# Reading a minibinder interface, one side chain at a time

The target is L-threonylcarbamoyladenylate synthase from the Terrabacteria group, an enzyme involved in tRNA modification. The sequence shown may be one domain of it.

Target: MKKGDIIVVPTDTVYGLAACLYDDQALEKIYEIKGREQSKQIAILCANIGQLEGIVRIDEASRALMEAFWPGSLTIVMKTTEQHKQKTGEDTIAVRMPKHRYLLNLIEVRGVLRVTSLNKSGEPPLHNIKDIHCQYGDLVSEIHTQDETVASQIASTIVDVTTGRVNMIRQGSITVDDINKVISGTSSKKQD

Starting 63-residue minibinder: MLTAEEVKRILEENGFEVITVFEDEGDDFVKFKNPHGEVGHIEFGSNSVSTEEELEEVLEEYR

The predicted pose of the binder on its target:
């Protein structure tokens, strides 16, 4: 991808609008297209844990969660490294490794991506390939589509590991019991 | 529907410290500290907390 490029990508849930992690020109274009949502951080997607080196701080608990549930429907809110914070000003960031073979292969080649839903603010996400080309064909450098027959109806599970313990933000298909089984095996216990 | 800017304003007006607002797969979340320094999270938008009154009601639970 060239500097400033934004692309449409399929995901395991909805189509996304994506930019390379540190491409500020591309990120600015995404905010312009999405409208007045400029104060929202956009989650990042990776294809392997090694891609997160120099981006987020991985501890025993977060590594155990990554190894147990990724690729899959788990988003982890993590503390950033000093290197990432200096580039972006972000102290924390939401991270996921999507269970989507095409998207994983794309991320392996292109690097870590910021990915937001493919819609204008306040509208439902687009699913129709013709509508995607019609609305975004002149705004993006690439459109990656798939034959859409079934989309996931279950929201992702989201956890926060930034406070010294694992906090459930939203339970999806991965339950608090599933999480607790994994983190109890790490022997990572902290007094509140 | 609540915007990120409205959510930040409402939290701050109610004595909460906003840490960040983030999106994951089209769903919006606010991370904040309550007056006691405890971290909380609220999902907001069309399928969740969508009005100022609803947000204020949920914030009462995070005291």
């Amino acid at each position: 991808m060239k500097k400033g490029d934004i692309i449409v990508v399929p995901t395991d849930t909805v189509y996304g609008l994506a930019a390379c992690l540190y491409d500020d020109q591309a990120l600015e274009k995404i905010y312009e297209i999405k409208g007045r949502e400029q104060s929202k951080q956009i989650a990042i997607l990776c294809a392997n844990i090694g891609q997160l080196e120099g981006i987020v701080r991985i501890d025993e608990a977060s590594r155990a969660l990554m190894e147990a549930f990724w690729p899959g429907s788990l988003t982890i809110v993590m503390k950033t490294t000093e290197q990432h914070k200096q580039k972006t000003g972000e102290d924390t960031i939401a991270v996921r490794m999507p269970k989507h073979r095409y998207l994983l292969n794309l991320i392996e080649v292109r690097g870590v991506l910021r990915v937001t839903s493919l819609n204008k603010s306040g509208e439902p996400p687009l699913h129709n390939i013709k509508d995607i080309h019609c609305q975004y064909g002149d705004l993006v450098s690439e459109i990656h589509t798939q034959d859409e027959t079934v989309a996931s109806q279950i929201a992702s599970t989201i956890v926060d590991v930034t406070t010294g313990r694992v906090n459930m933000i939203r339970q999806g298909s991965i339950t608090v019991d599933d999480i607790n089984k994994v983190i109890s095996g790490t022997s990572s216990k902290k007094q509140d | 529907m609540l915007t990120a800017e409205e959510v930040k304003r409402i939290l701050e007006e109610n004595g909460f410290e906003v840490i960040t607002v983030f999106e994951d797969e089209g769903d919006d979340f606010v991370k904040f500290k309550n007056p006691h320094g405890e971290v909380g999270h609220i999902e907001f938008g069309s399928n969740s907390v969508s009005t100022e009154e609803e947000l204020e009601e949920v914030l009462e639970e995070y005291r």

The site on the target spans a loop from Arg36 to Ala43 and a strand surface that includes Thr75, Val77, Arg96, Thr116, Ile158 and Arg170. All structures and outcomes here are computed, and none has been tested experimentally.

Each mutant carries one replacement and is compared with the current lead, initially the starting design.

## The first strand and the interface rim

Binder Val21 rests on target Lys40 and forms a backbone hydrogen bond with Gln41. How does a mutant with tryptophan in place of Val21 stack up against the current lead? Far behind, in predicted binding. Tryptophan keeps both contacts, but binder residues 23 and 24 lose contacts with target Ala43, suggesting that the bulky ring disturbs the strand's alignment.

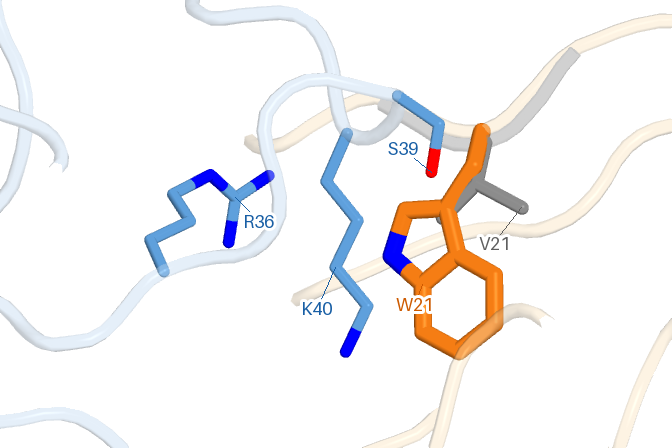
Tryptophan in place of binder Val21 near target Arg36, Ser39 and Lys40, with the old side chain gray, the new one orange and target residues blue. Throughout, dashed lines are the polar contacts of just the one model drawn; the description keeps to bonds found in a majority of the models.

Binder Glu5, in the first helix, only grazes target Arg36 and Ser39. Is leucine in place of Glu5 one to keep or toss? Either would do, as predicted binding hardly changes, and the lead stands. Leucine contacts target Glu37, while binder Glu23 loses its hydrogen bonds to target Ser117, perhaps offsetting any gain.

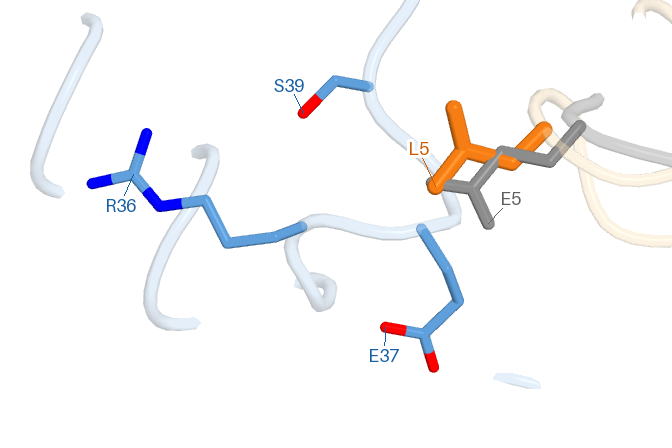
Leucine in place of binder Glu5, near target Arg36, Glu37 and Ser39.

Binder Asp27, on the second strand, forms a salt bridge with target Arg170. What does glutamate in place of Asp27 do to the complex? It is predicted to weaken it. Despite having the same charge, the longer side chain scarcely reaches Arg170, and binder Asp24 leaves target Ala43. These changes may not be the whole explanation.

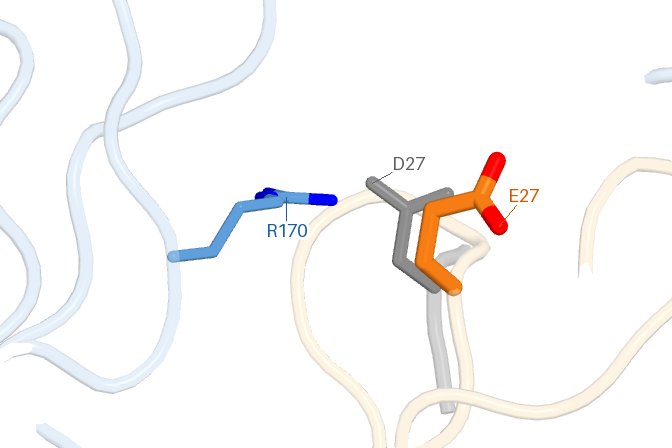
Glutamate in place of binder Asp27, beside target Arg170.

Binder Met1 just brushes target Gly122. Does tyrosine in place of Met1 weaken binding? No, modelled binding looks unaffected. The ring settles against Gly122, but a contact at the chain's tip probably adds little.

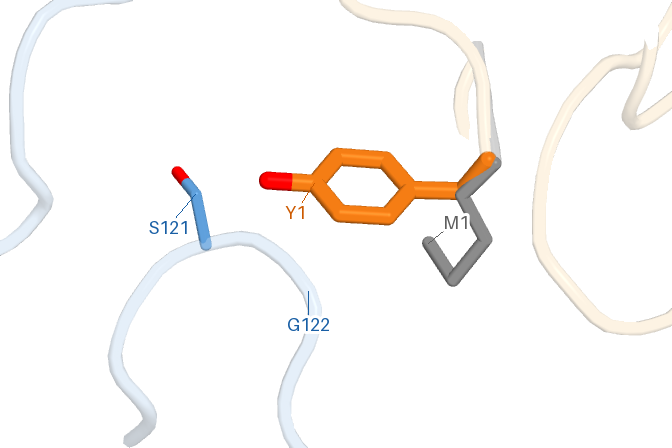
Tyrosine in place of binder Met1, near target Ser121 and Gly122.

## The central strands

Binder Phe29, on the second strand, lies against target Ile158, Ile169 and Arg170. Is it true that with lysine in place of Phe29 the binder no longer binds as well? True: predicted binding is far poorer. No reliable bound arrangement emerges. Lysine presumably suits neither the nonpolar isoleucines nor the positive arginine.

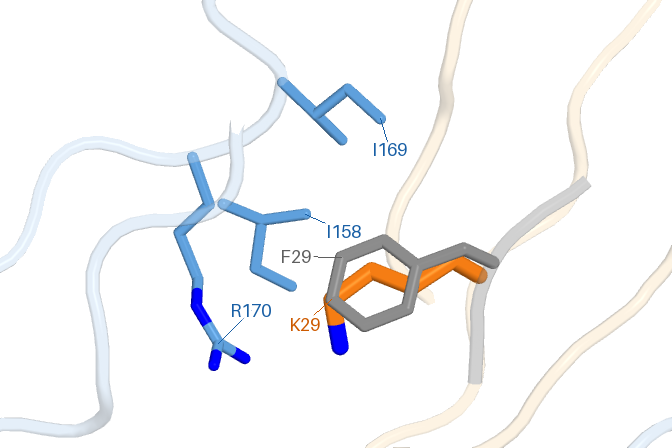
Lysine in place of binder Phe29, with target Ile158, Ile169 and Arg170.

Binder Glu23, on the first strand, pairs its backbone with target Gln41 and Ala43 and hydrogen-bonds to Thr116 and Ser117. How does tyrosine in place of Glu23 compare with the current lead? Its predicted binding falls far behind. The binder's placement is too uncertain to read contacts from, but a large ring may not fit this polar spot.

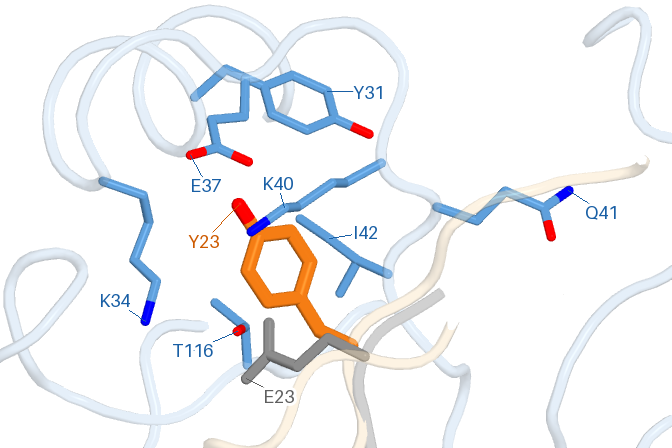
Tyrosine in place of binder Glu23, with target residues including Gln41, Ile42 and Thr116.

Binder Asp24 sits against target Ala43, Thr75 and Ile158, hydrogen-bonding to Thr75. Should valine in place of Asp24 be kept or tossed? Kept: predicted binding improves, and this mutant becomes the current lead. Valine nestles against Thr75 and Ile158, and binder Glu25 gains a salt bridge with target Arg170. A compact, strand-favoring nonpolar group probably suits this patch better than a charge that must shed water.

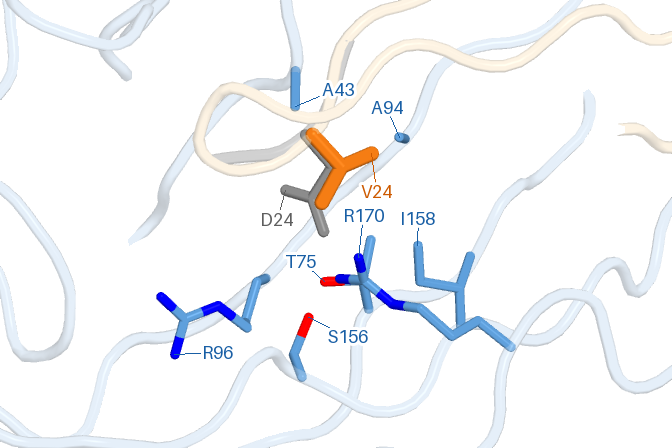
Valine in place of binder Asp24, with target residues including Ala43, Thr75 and Ile158.

## The first helix and second strand

In the Val24 lead, binder Glu5 leans on target Glu37. What does methionine in place of Glu5 do to the strength of the complex? Nothing notable is predicted. Methionine makes the same contact, and like leucine it suggests a tolerant position.

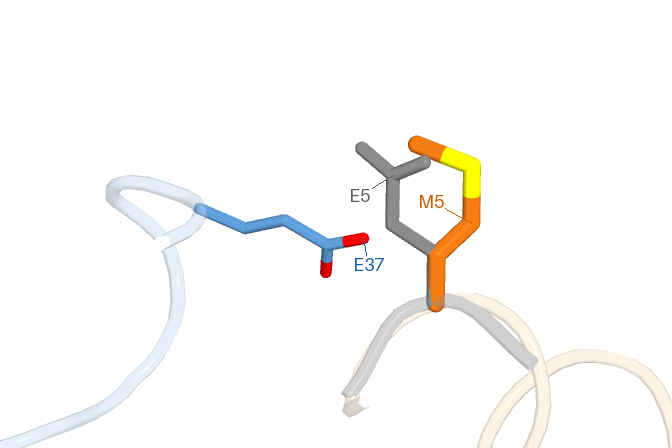
Methionine in place of binder Glu5, beside target Glu37.

Binder Asp27 still forms its salt bridge with target Arg170. Does threonine in place of Asp27 weaken binding? No, predicted binding is about the same. Threonine makes only glancing contact, and binder Glu43 also loses its bridge to Arg170. The Asp27 bridge thus seems dispensable in this lead, perhaps because binder Glu25 now engages that arginine.

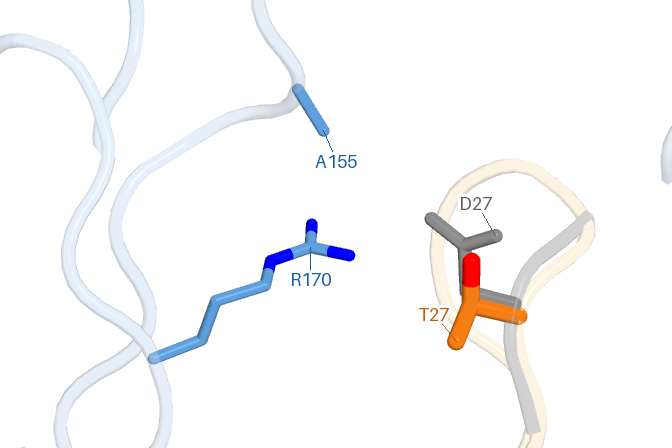
Threonine in place of binder Asp27, near target Ala155 and Arg170.

## The first strand and its following loop

Binder Phe22 lies on target Gln41 and Val77. Is it true that glutamine in place of Phe22 leaves the binder binding less well? True, according to the prediction. Glutamine hydrogen-bonds to target Gln41 and the Ala94 backbone but leaves Val77. The new polar bonds apparently cannot make up for an aromatic ring covering nonpolar surface.

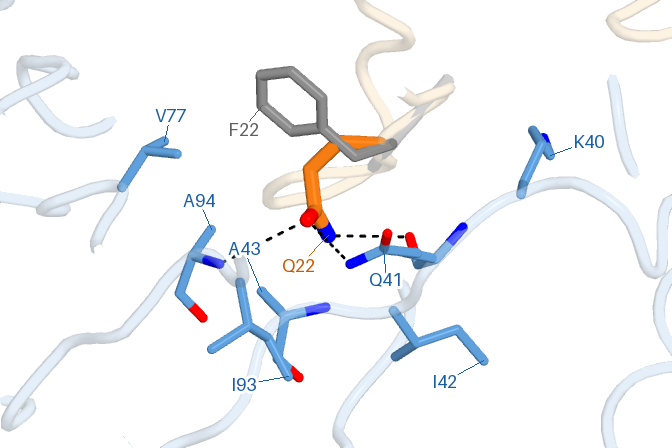
Glutamine in place of binder Phe22, with target residues including Gln41, Val77 and Ala94.

Binder Val24 fits against target Thr75 and Ile158. How does glycine in place of Val24 stack up? Far behind the current lead in computed binding. Glycine makes a backbone hydrogen bond to target Arg170 but gives up both contacts, and binder Glu23 loses its backbone bond to target Ala43. Removing the side chain likely leaves a gap and loosens the strand.

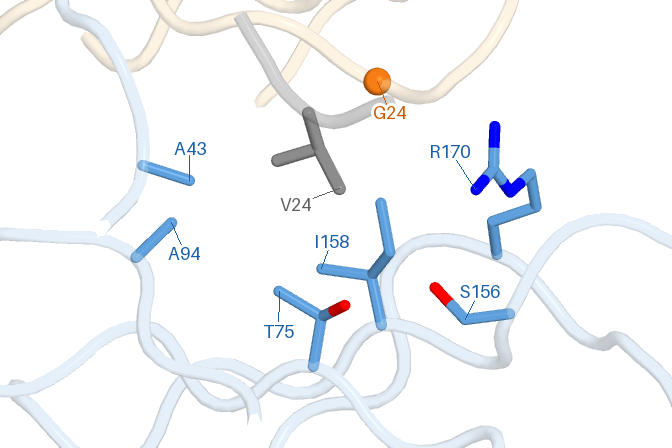
Glycine in place of binder Val24, with target residues including Thr75, Ile158 and Arg170.

At the same spot, against target Thr75 and Ile158, is leucine in place of binder Val24 one to keep or toss? Toss it, since predicted binding is much worse. Leucine touches both residues, yet binder Glu23 again loses its bond to target Ala43. The larger side chain may push the strand away, so being nonpolar seems insufficient without the right shape.

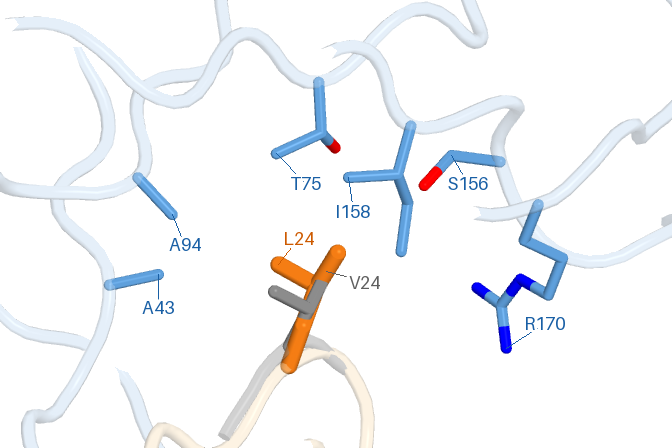
Leucine in place of binder Val24, with target residues including Ala43, Thr75 and Ile158.

Binder Glu23 pairs with the backbone of target Gln41 and Ala43, touches Lys40, and hydrogen-bonds to Thr116 and Ser117. What does asparagine in place of Glu23 do to the complex? Its predicted strength barely moves, so glutamate stays. Asparagine keeps the backbone pairing and the Thr116 bond but loses Ser117, suggesting that a modest polar side chain suffices without a charge.

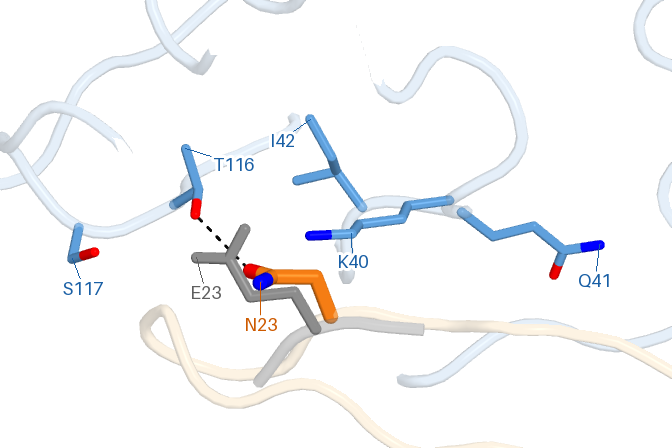
Asparagine in place of binder Glu23, with target residues including Gln41, Thr116 and Ser117.

Binder Phe22 still covers target Gln41 and Val77. Does tyrosine in place of Phe22 weaken binding? No, it is predicted to strengthen it, and this mutant, which retains Val24, becomes the current lead. The ring touches the same two residues. No new hydrogen bond appears, so the contacts do not explain the gain.

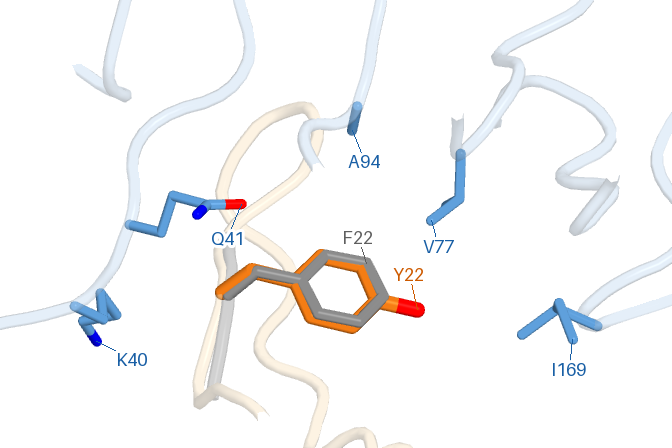
Tyrosine in place of binder Phe22, with target residues including Gln41 and Val77.

Binder Glu25, in the loop, forms salt bridges with target Arg96 and Arg170 and hydrogen-bonds to Ser156. Is it true that with histidine in place of Glu25 the binder falls short of the current lead? True, it is expected to bind less well. Histidine merely rests on Arg96. A mostly neutral ring probably cannot substitute for a carboxylate between two arginines.

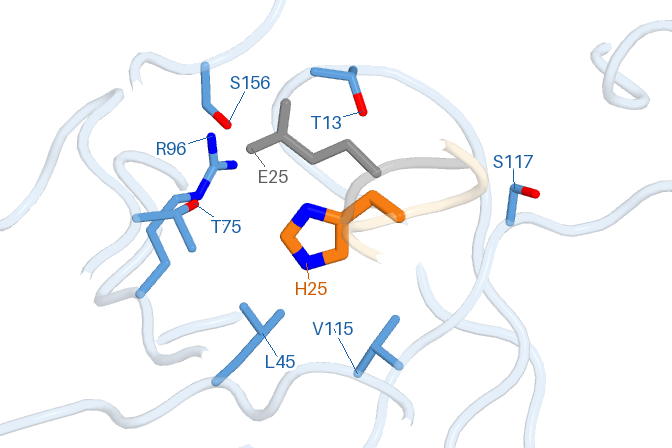
Histidine in place of binder Glu25, with target residues including Arg96 and Ser156.

Binder Thr20 now only skims target Gln41 and Thr92. How does valine in place of Thr20 compare with the current lead? Roughly level in predicted binding, so threonine stays. The similarly shaped valine lies against Gln41, suggesting that the hydroxyl contributes little.

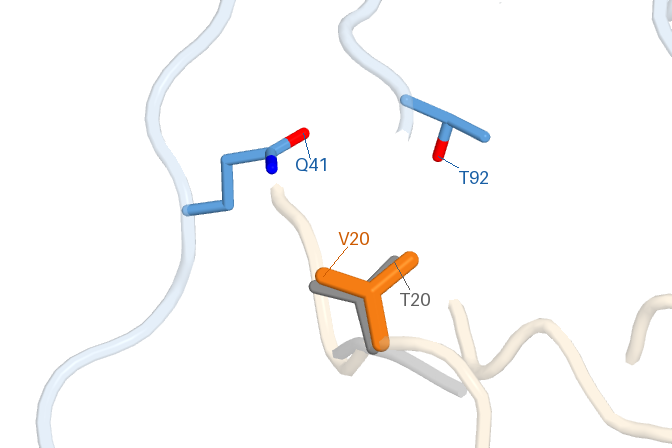
Valine in place of binder Thr20, near target Gln41 and Thr92.

In the lead carrying Tyr22 and Val24, binder Glu23 contacts target Lys40, Gln41, Ala43, Thr116 and Ser117. Is tyrosine in place of Glu23 one to keep or toss in this setting? Toss it: modelled binding drops sharply. The backbone pairing survives, but the bonds to Thr116 and Ser117 vanish, and binder Thr3 and Ala4 lose contacts with the target loop. Since asparagine is tolerated, bulk is a likelier cause than lost charge.

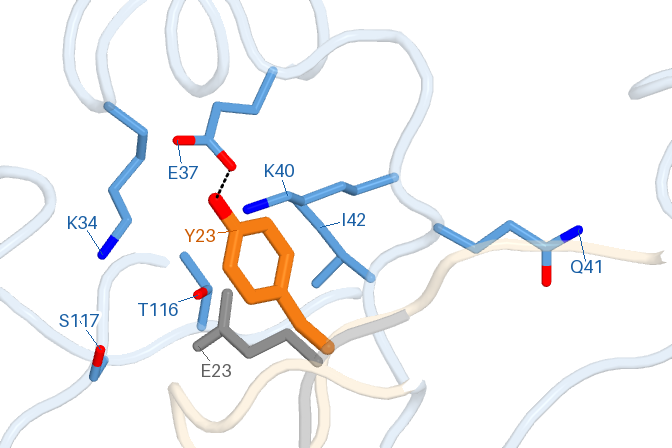
Tyrosine in place of binder Glu23, with target residues including Lys40, Thr116 and Ser117.

## What the predictions favor

The best design carries valine in place of Asp24 and tyrosine in place of Phe22. It is predicted to bind far better than the starting design, with a confidently modelled interface.

Final design: MLTAEEVKRILEENGFEVITVYEVEGDDFVKFKNPHGEVGHIEFGSNSVSTEEELEEVLEEYR

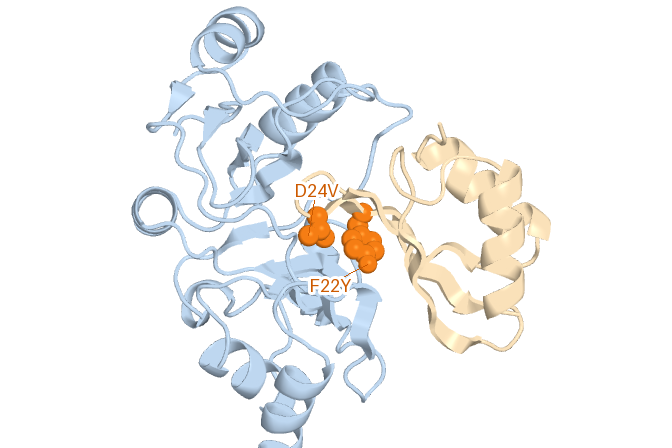
The whole final complex, with the target pale blue, the binder pale orange and side chains that differ from the start as orange spheres.

The predictions favor a binder whose first strand pairs closely with target Gln41 and Ala43. Along that strand, they favor valine over tryptophan at binder position 21, an aromatic ring at 22 (tyrosine most of all), glutamate or asparagine at 23 to reach target Thr116, and valine at 24 against target Thr75 and Ile158. Beyond it, they favor glutamate at 25 between target Arg96 and Arg170, and phenylalanine at 29 over the target's isoleucines.

Binder positions 1, 5 and 20 tolerate the replacements tried, and 27 accepts threonine, though glutamate fares worse in the starting design. The computed results argue against large rings at 21 or 23, glutamine at 22, a charged, absent or oversized side chain at 24, loss of the acid at 25, and lysine at 29.